The starting design was a 65-residue minibinder that laid two helices against a largely helical site on a periplasmic protein from Sulfurimonas.

Target sequence: MRNIIISALLATALIAVDYSNMSIQELKNHRGGVAPEDKSAFKAAMKAKMQALSPEERKIEKEEMHAFKASILSTTPEKIAEFEAKMKSLTPERKNALKTKMSSLSMEEKFAFKTKMISMTSQELVQRADELIKEKQVQIK

Starting design: SDDDEDEIEDLLFIIEFLEDAIEILEDERDYFGEDEDDAKELEKLLKKLYKLLEKVMKKFLKKIA

Predicted structure:
Amino acid sequence: MRNIIISALLATALIAVDYSNMSIQELKNHRGGVAPEDKSAFKAAMKAKMQALSPEERKIEKEEMHAFKASILSTTPEKIAEFEAKMKSLTPERKNALKTKMSSLSMEEKFAFKTKMISMTSQELVQRADELIKEKQVQIK
Amino acid sequence: SDDDEDEIEDLLFIIEFLEDAIEILEDERDYFGEDEDDAKELEKLLKKLYKLLEKVMKKFLKKIA
């Protein structure tokens, strides 16, 4: 009798963490919080959902990746070296403002933010950091 | 010194960016890799990212040595 109840509770708990029952959007929302031991199951569930998409839905997903792929094609060792120099030229306060902003973002938002930072000029990066410093000062008032 | 620590953090930022990009593209390859043209595009992008990561990792390892 007790073993049946325990088994039913354990099966319910396993279903509750089962990534295969999540929608694509639910899986995307969990991407940054997946434990290393669960990563294989998460990837399998996401792959199954993505492969079940209609041809039109698959085209939309691929199109959403176009800007990201273009960013990778434009990323060169020279751009990375330029980015290192831009970061080195920032004051500690400006660096901290950028790092603090990124710590409040999801994995996908953080990645988009980093992509923009790499593409910015030094002046644009300084302006963005100063805007973040101003925003924090207004909120503290 | 303090400059070395800042440079190490900046290199880690770039390493994390490249690693995240690789993970996203490897996942995309898993989702859509059955199409031969898509697979070729993704392998080209991944090969570029692996080379960039190797260069940045070499620089990082020299800094922490």
């Amino acid at each position: 009798m007790r073993n049946i109840i325990i088994s039913a509770l354990l099966a319910t708990a396993l279903i509750a963490v089962d990534y295969s029952n999540m929608s694509i959007q639910e899986l995307k929302n969990h991407r940054g919080g997946v434990a290393p031991e669960d990563k294989s199951a998460f990837k399998a569930a996401m792959k199954a959902k993505m492969q079940a998409l209609s041809p039109e839905e698959r085209k939309i997903e691929k199109e959403e990746m176009h800007a990201f792929k273009a960013s990778i094609l434009s990323t060169t060792p020279e751009k990375i070296a330029e980015f290192e120099a831009k970061m080195k030229s920032l004051t500690p306060e400006r660096k901290n403002a950028l790092k603090t902003k990124m710590s409040s973002l999801s994995m996908e938002e953080k990645f988009a933010f980093k992509t923009k930072m790499i593409s910015m000029t030094s002046q644009e990066l300084v302006q963005r950091a100063d805007e973040l410093i101003k925003e924090k000062q207004v909120q503290i008032k | 010194s303090d400059d070395d620590e800042d440079e190490i953090e900046d290199l880690l930022f770039i390493i994390e960016f490249l690693e995240d990009a690789i993970e996203i593209l490897e996942d995309e390859r898993d989702y859509f890799g059955e199409d031969e043209d898509d697979a070729k595009e993704l392998e080209k992008l991944l090969k570029k990212l692996y080379k960039l990561l190797e260069k940045v990792m070499k620089k990082f390892l020299k800094k922490i040595a």

All structures described here, and all gains, losses and neutral effects, were computed rather than measured.

The binder's first helix ran along the site, with F13 and I14 near target F83, F17 against target F111, and Y31 and F32 at the far end near target M50 and R58. Its second helix set L45 and L49 against target I72. Acidic binder side chains paired with the surrounding target lysines and arginines. Each mutant was compared with the parent sequence, meaning the best design up to that point.

Against the starting design, E7Y was predicted to give a better binder. The glutamate had formed a salt bridge with target K88, whereas the tyrosine hydrogen-bonded to target E84. A neutral hydrogen-bond donor may have suited a position so close to an acidic target residue. The edit was carried forward.

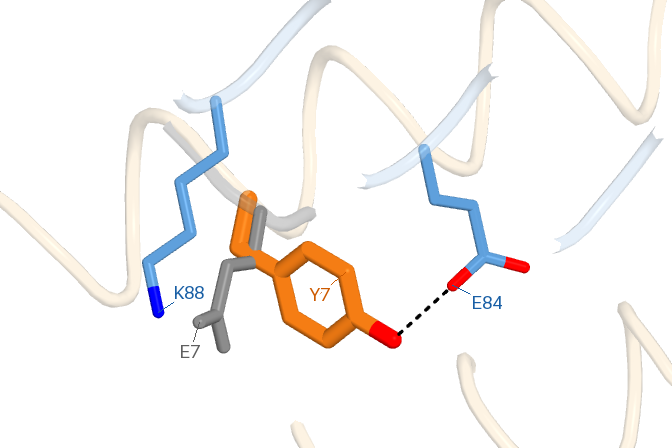
E7Y beside target E84 and K88, with the old side chain in gray, the new one in orange and target residues in blue. Dashes in these pictures mark polar contacts in a single prediction; the description keeps to bonds found in a majority of the models.

For E9Y/D38Q, the prediction was a setback. Binder E9 and D38 had paired with target K99 and K62, but their uncharged replacements only grazed the target. Losing those salt bridges was the likely cost, though neither edit was tested alone. Both were dropped.

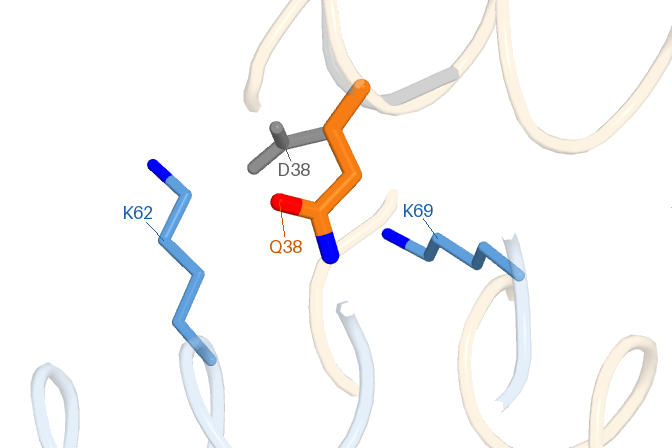
D38Q with target K62 and K69.

According to the prediction, F17W/L25F made the binder better at holding the target. The tryptophan kept the phenylalanine's contacts with target F111, K114, T115 and I118, reached target I72 and T75, and added a hydrogen bond to T115, as an indole NH can. Position 25 traded target F68 and I72 for M65, K69 and F111. Nearby, binder E16 gained a salt bridge to target K110, and the backbone of binder F13 hydrogen-bonded to target K114. The larger rings plausibly filled the site more fully, and both edits joined the parent sequence.

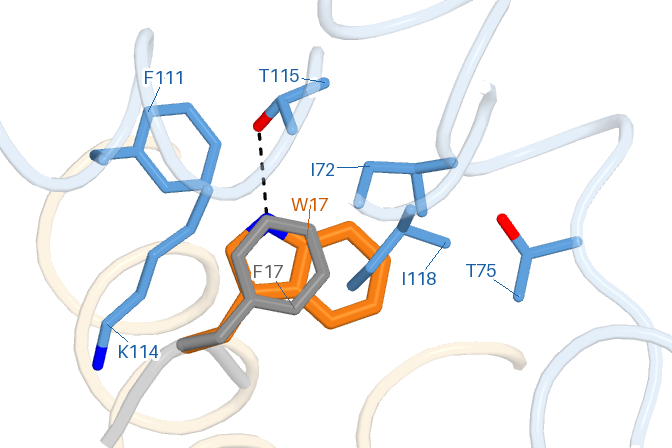
F17W among target I72, T75, F111, K114, T115 and I118.

With Y7N/A21P applied, binding was expected to weaken. The shorter asparagine lost the hydrogen bond to target E84 and only brushed target K88. Proline still touched target F111, as alanine had, but it lacks the backbone NH that a helix needs. A local distortion could explain why binder W17 lost contact with target I72 and T115. Either edit could have contributed, and neither was kept.

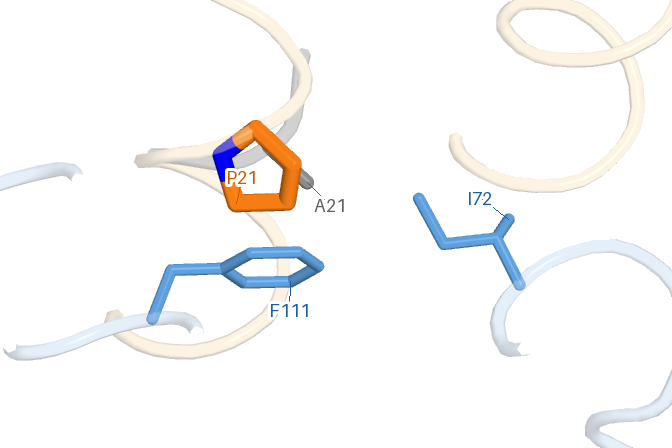
A21P with target I72 and F111.

The K48Y mutant was predicted to bind less strongly than the parent sequence. The lysine had hydrogen-bonded to the backbone of target L73 and T75, where a helix ends. Tyrosine still leaned on L73 but kept only the bond to T75. A flexible, positively charged side chain probably served that backbone better, so K48 stayed.

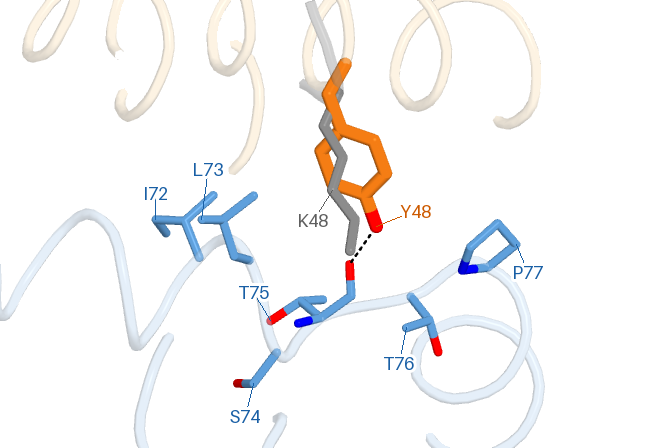
K48Y beside the target stretch from I72 to P77.

Relative to the parent sequence, E16D/I24P was predicted to give a far poorer binder. Aspartate kept the salt bridge to target K114 but lost the one to K110. Position 24 left target M107 and F111 for R31 and F68, and binder D20 and E23 also came away from M107. Proline may have bent the first helix, although this pair alone could not establish that. The mutant was set aside.

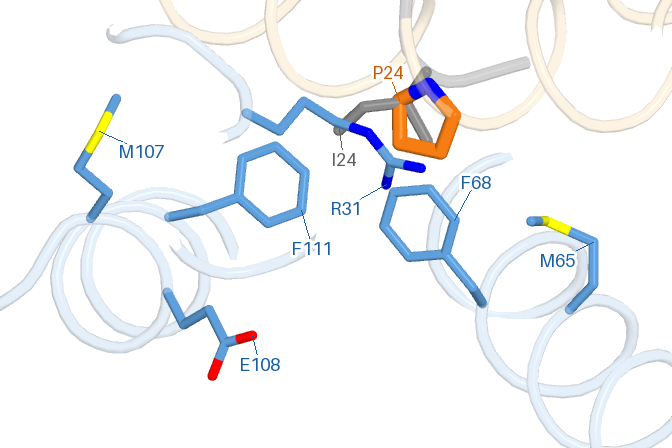
I24P with target R31, F68, M107 and F111 among the surrounding residues.

W17L/F32H amounted to a large predicted setback. Leucine still met target F111, K114 and T115, but lost the tryptophan's hydrogen bond and its reach to target I72, T75 and I118. Binder F32 had rested against target M50, R58 and K62, while the more polar histidine found no lasting partner. Nonpolar contact shrank at both positions, which probably explained the loss. Neither edit was retained.

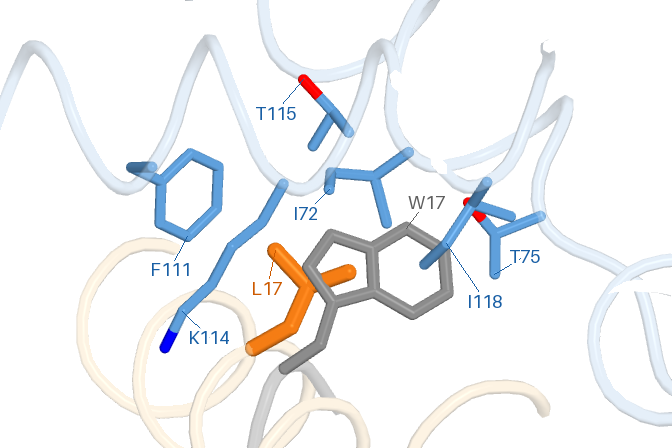
W17L with target I72, T75, F111, K114, T115 and I118.

In the model, L45Q/L49Q made the binder much worse at holding the target. Both leucines had covered target I72, with L45 also meeting target K69 and L73. The binder shifted to a different pose, leaving Q45 against target P77 and Q49 only just reaching target I80. Polar amides were presumably a poor match for the hydrophobic patch, and may also have loosened the binder's own core. The leucines remained.

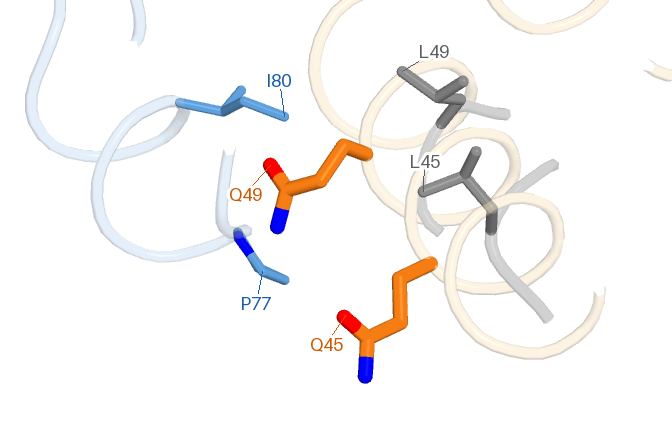
L45Q/L49Q near target P77 and I80, with the old binder laid onto the new pose.

When L42I was applied, binding was expected to stay about the same. The leucine had only skimmed target K69, and isoleucine made no consistent target contact. A conservative swap at such a marginal position apparently mattered little, and it was not adopted.

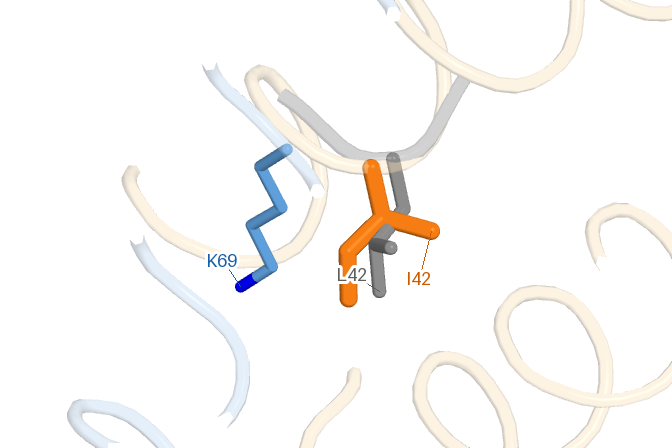
L42I near target K69.

The E16S/D35P mutant was predicted to bind far less strongly than the parent sequence. Serine replaced the salt bridges to target K110 and K114 with a hydrogen bond to K114. Binder D35, in the loop between the helices, had hardly met target K62, and proline there had no stable contact. The pose also shifted. The lost charge, an altered loop or both could have been responsible, and the pair was discarded.

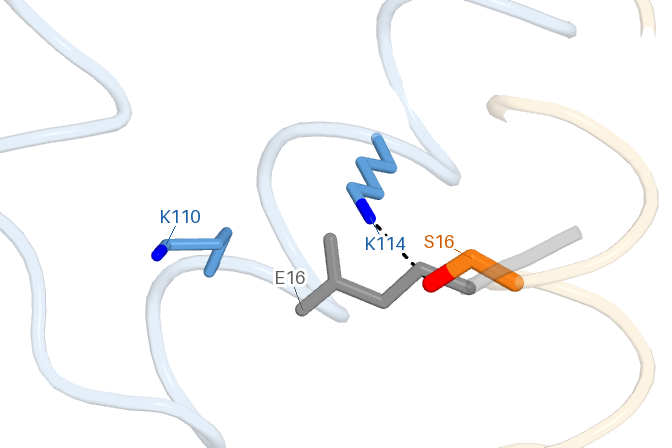
E16S with target K110 and K114.

E16D alone was predicted to leave the binder essentially unchanged. Aspartate preserved the salt bridges to target K110 and K114, suggesting that side-chain length mattered little here. This also pointed to the proline, alone or in combination, as the source of the earlier E16D/I24P loss. The parent sequence kept E16.

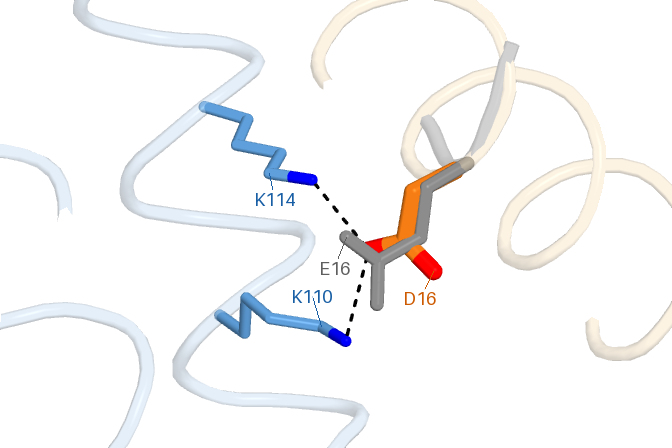
E16D with target K110 and K114.

For F25Y/L45I, the computed result was an improvement. Tyrosine stayed against target M65 and F111, exchanged target K69 for I72, and hydrogen-bonded to the backbone of M65. Isoleucine kept the leucine's contacts with target K69, I72 and L73. Elsewhere, binder W17 let go of target I72 and T75, and binder D10 replaced E9 as the salt-bridge partner of target K99. The new hydroxyl offered a plausible explanation, but its effect was not isolated. Both edits were carried forward.

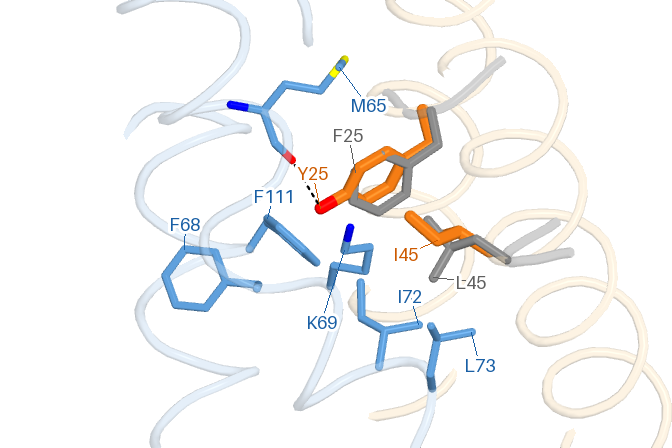
F25Y/L45I with target M65, F68, K69, I72, L73 and F111.

By the prediction, D10E/Y25K made the binder much worse at holding the target. Glutamate kept the salt bridge to target K95, lost the one to K99, and lay against target E84 and M87. Lysine still hydrogen-bonded to the backbone of target M65 and touched F111, but gave up the ring's packing against M65 and I72. The hydrogen bond was thus not enough to preserve predicted binding in this pair. A positive charge in a nonpolar site may have hurt, as may an acid near E84. Neither edit survived.

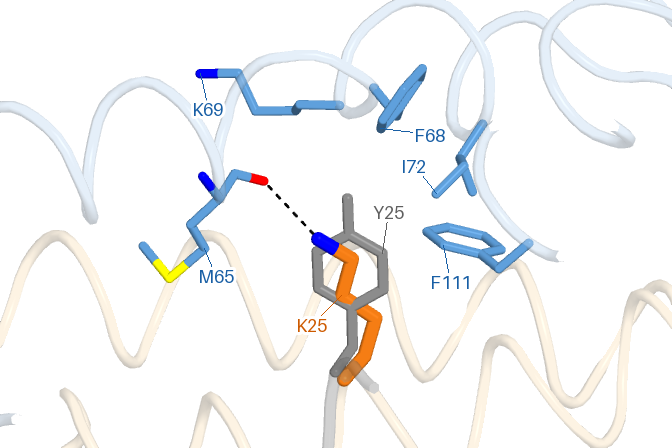
Y25K with target M65, F68, K69, I72 and F111.

With D6L/E41N in place, binding was expected to weaken sharply. Position 6 only grazed target K95 before and after. At position 41, asparagine reduced a salt bridge with target K69 to a hydrogen bond and lost contact with target H66. That was the clearer local change, but the contacts did not fully account for so large a drop. The pair was left behind.

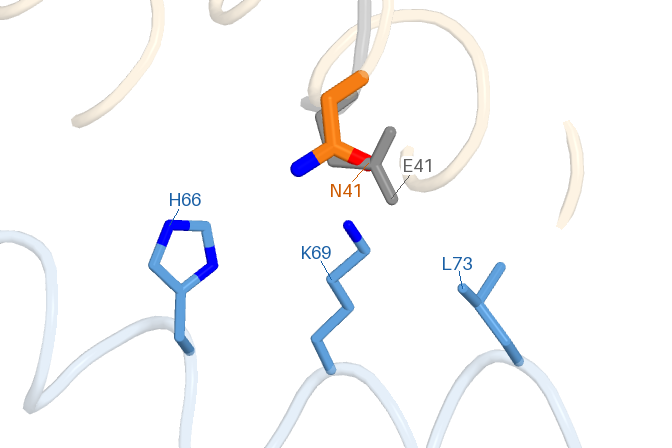
E41N with target H66, K69 and L73.

The F13Y mutant was predicted to bind less strongly than the parent sequence. Phenylalanine had nestled among target F83, K99, M102, K114 and M117. Tyrosine retained K99, M102 and the backbone hydrogen bond to K114, but lost the other packing. This largely nonpolar pocket seemed to accommodate a hydroxyl poorly, and F13 stayed.

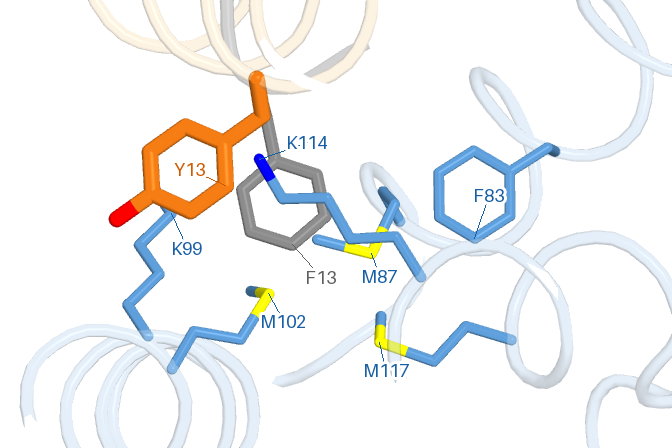
F13Y among target F83, M87, K99, M102, K114 and M117.

Against the parent sequence, Y31D was predicted to give a poorer binder. The tyrosine had lain across target M46, K47 and M50. Aspartate kept only M50 of these and gained a backbone hydrogen bond to target R58. Despite the basic residues nearby, a broad ring apparently served better than a short acid, and the edit was not kept.

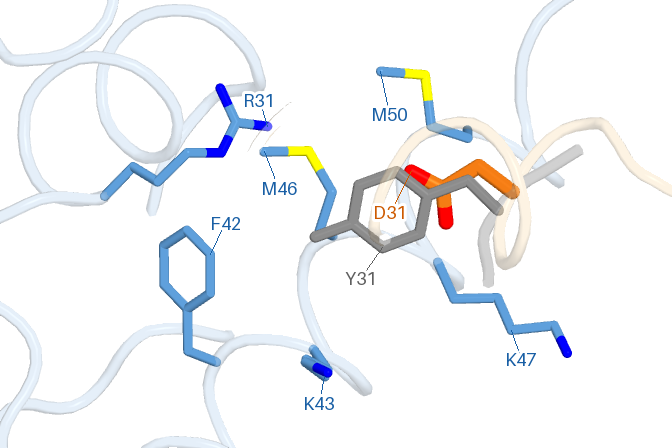
Y31D with target M46, K47, M50 and their neighbours.

The best design overall was the F25Y/L45I mutant, which differed from the start by E7Y/F17W/L25Y/L45I. It was predicted to bind far better than the starting design, and its interface was modelled with confidence.

Final design: SDDDEDYIEDLLFIIEWLEDAIEIYEDERDYFGEDEDDAKELEKILKKLYKLLEKVMKKFLKKIA

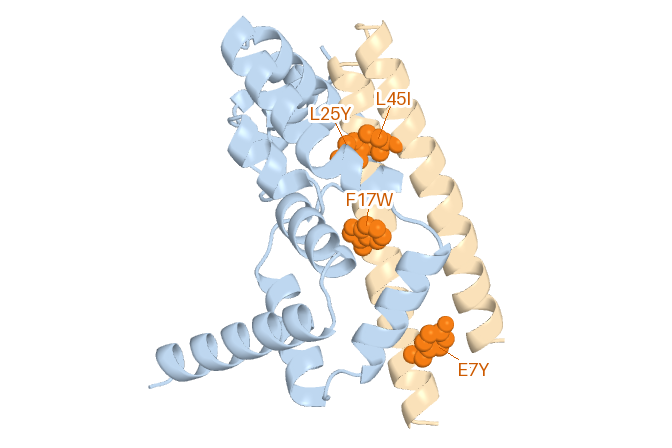
The final complex, with the target in pale blue, the binder in pale orange and the side chains that differ from the start as orange spheres.

For this target, the predictions favored a row of aromatic side chains along the binder's first helix. Single edits supported Y7 beside target E84, F13 in the pocket around target F83 and M117, and Y31 over target M46 and M50. Paired edits supported W17 near target F111 and T115, Y25 against target M65 and I72, and F32 near target M50. On the second helix, the favored arrangement was aliphatic residues at 45 and 49 over target I72, with K48 bonding to the target backbone at L73 and T75.

Around that core, the better-scoring designs kept acids facing target lysines: binder D10 toward K95 and K99, either acid at 16 toward K110 and K114, D38 toward K62, and E41 toward K69. The predictions argued against a hydroxyl at 13, a ring at 48 or a short acid at 31. On evidence from paired edits, they also discouraged neutralizing those acids, putting polar side chains on the hydrophobic patch, or placing proline in the first helix.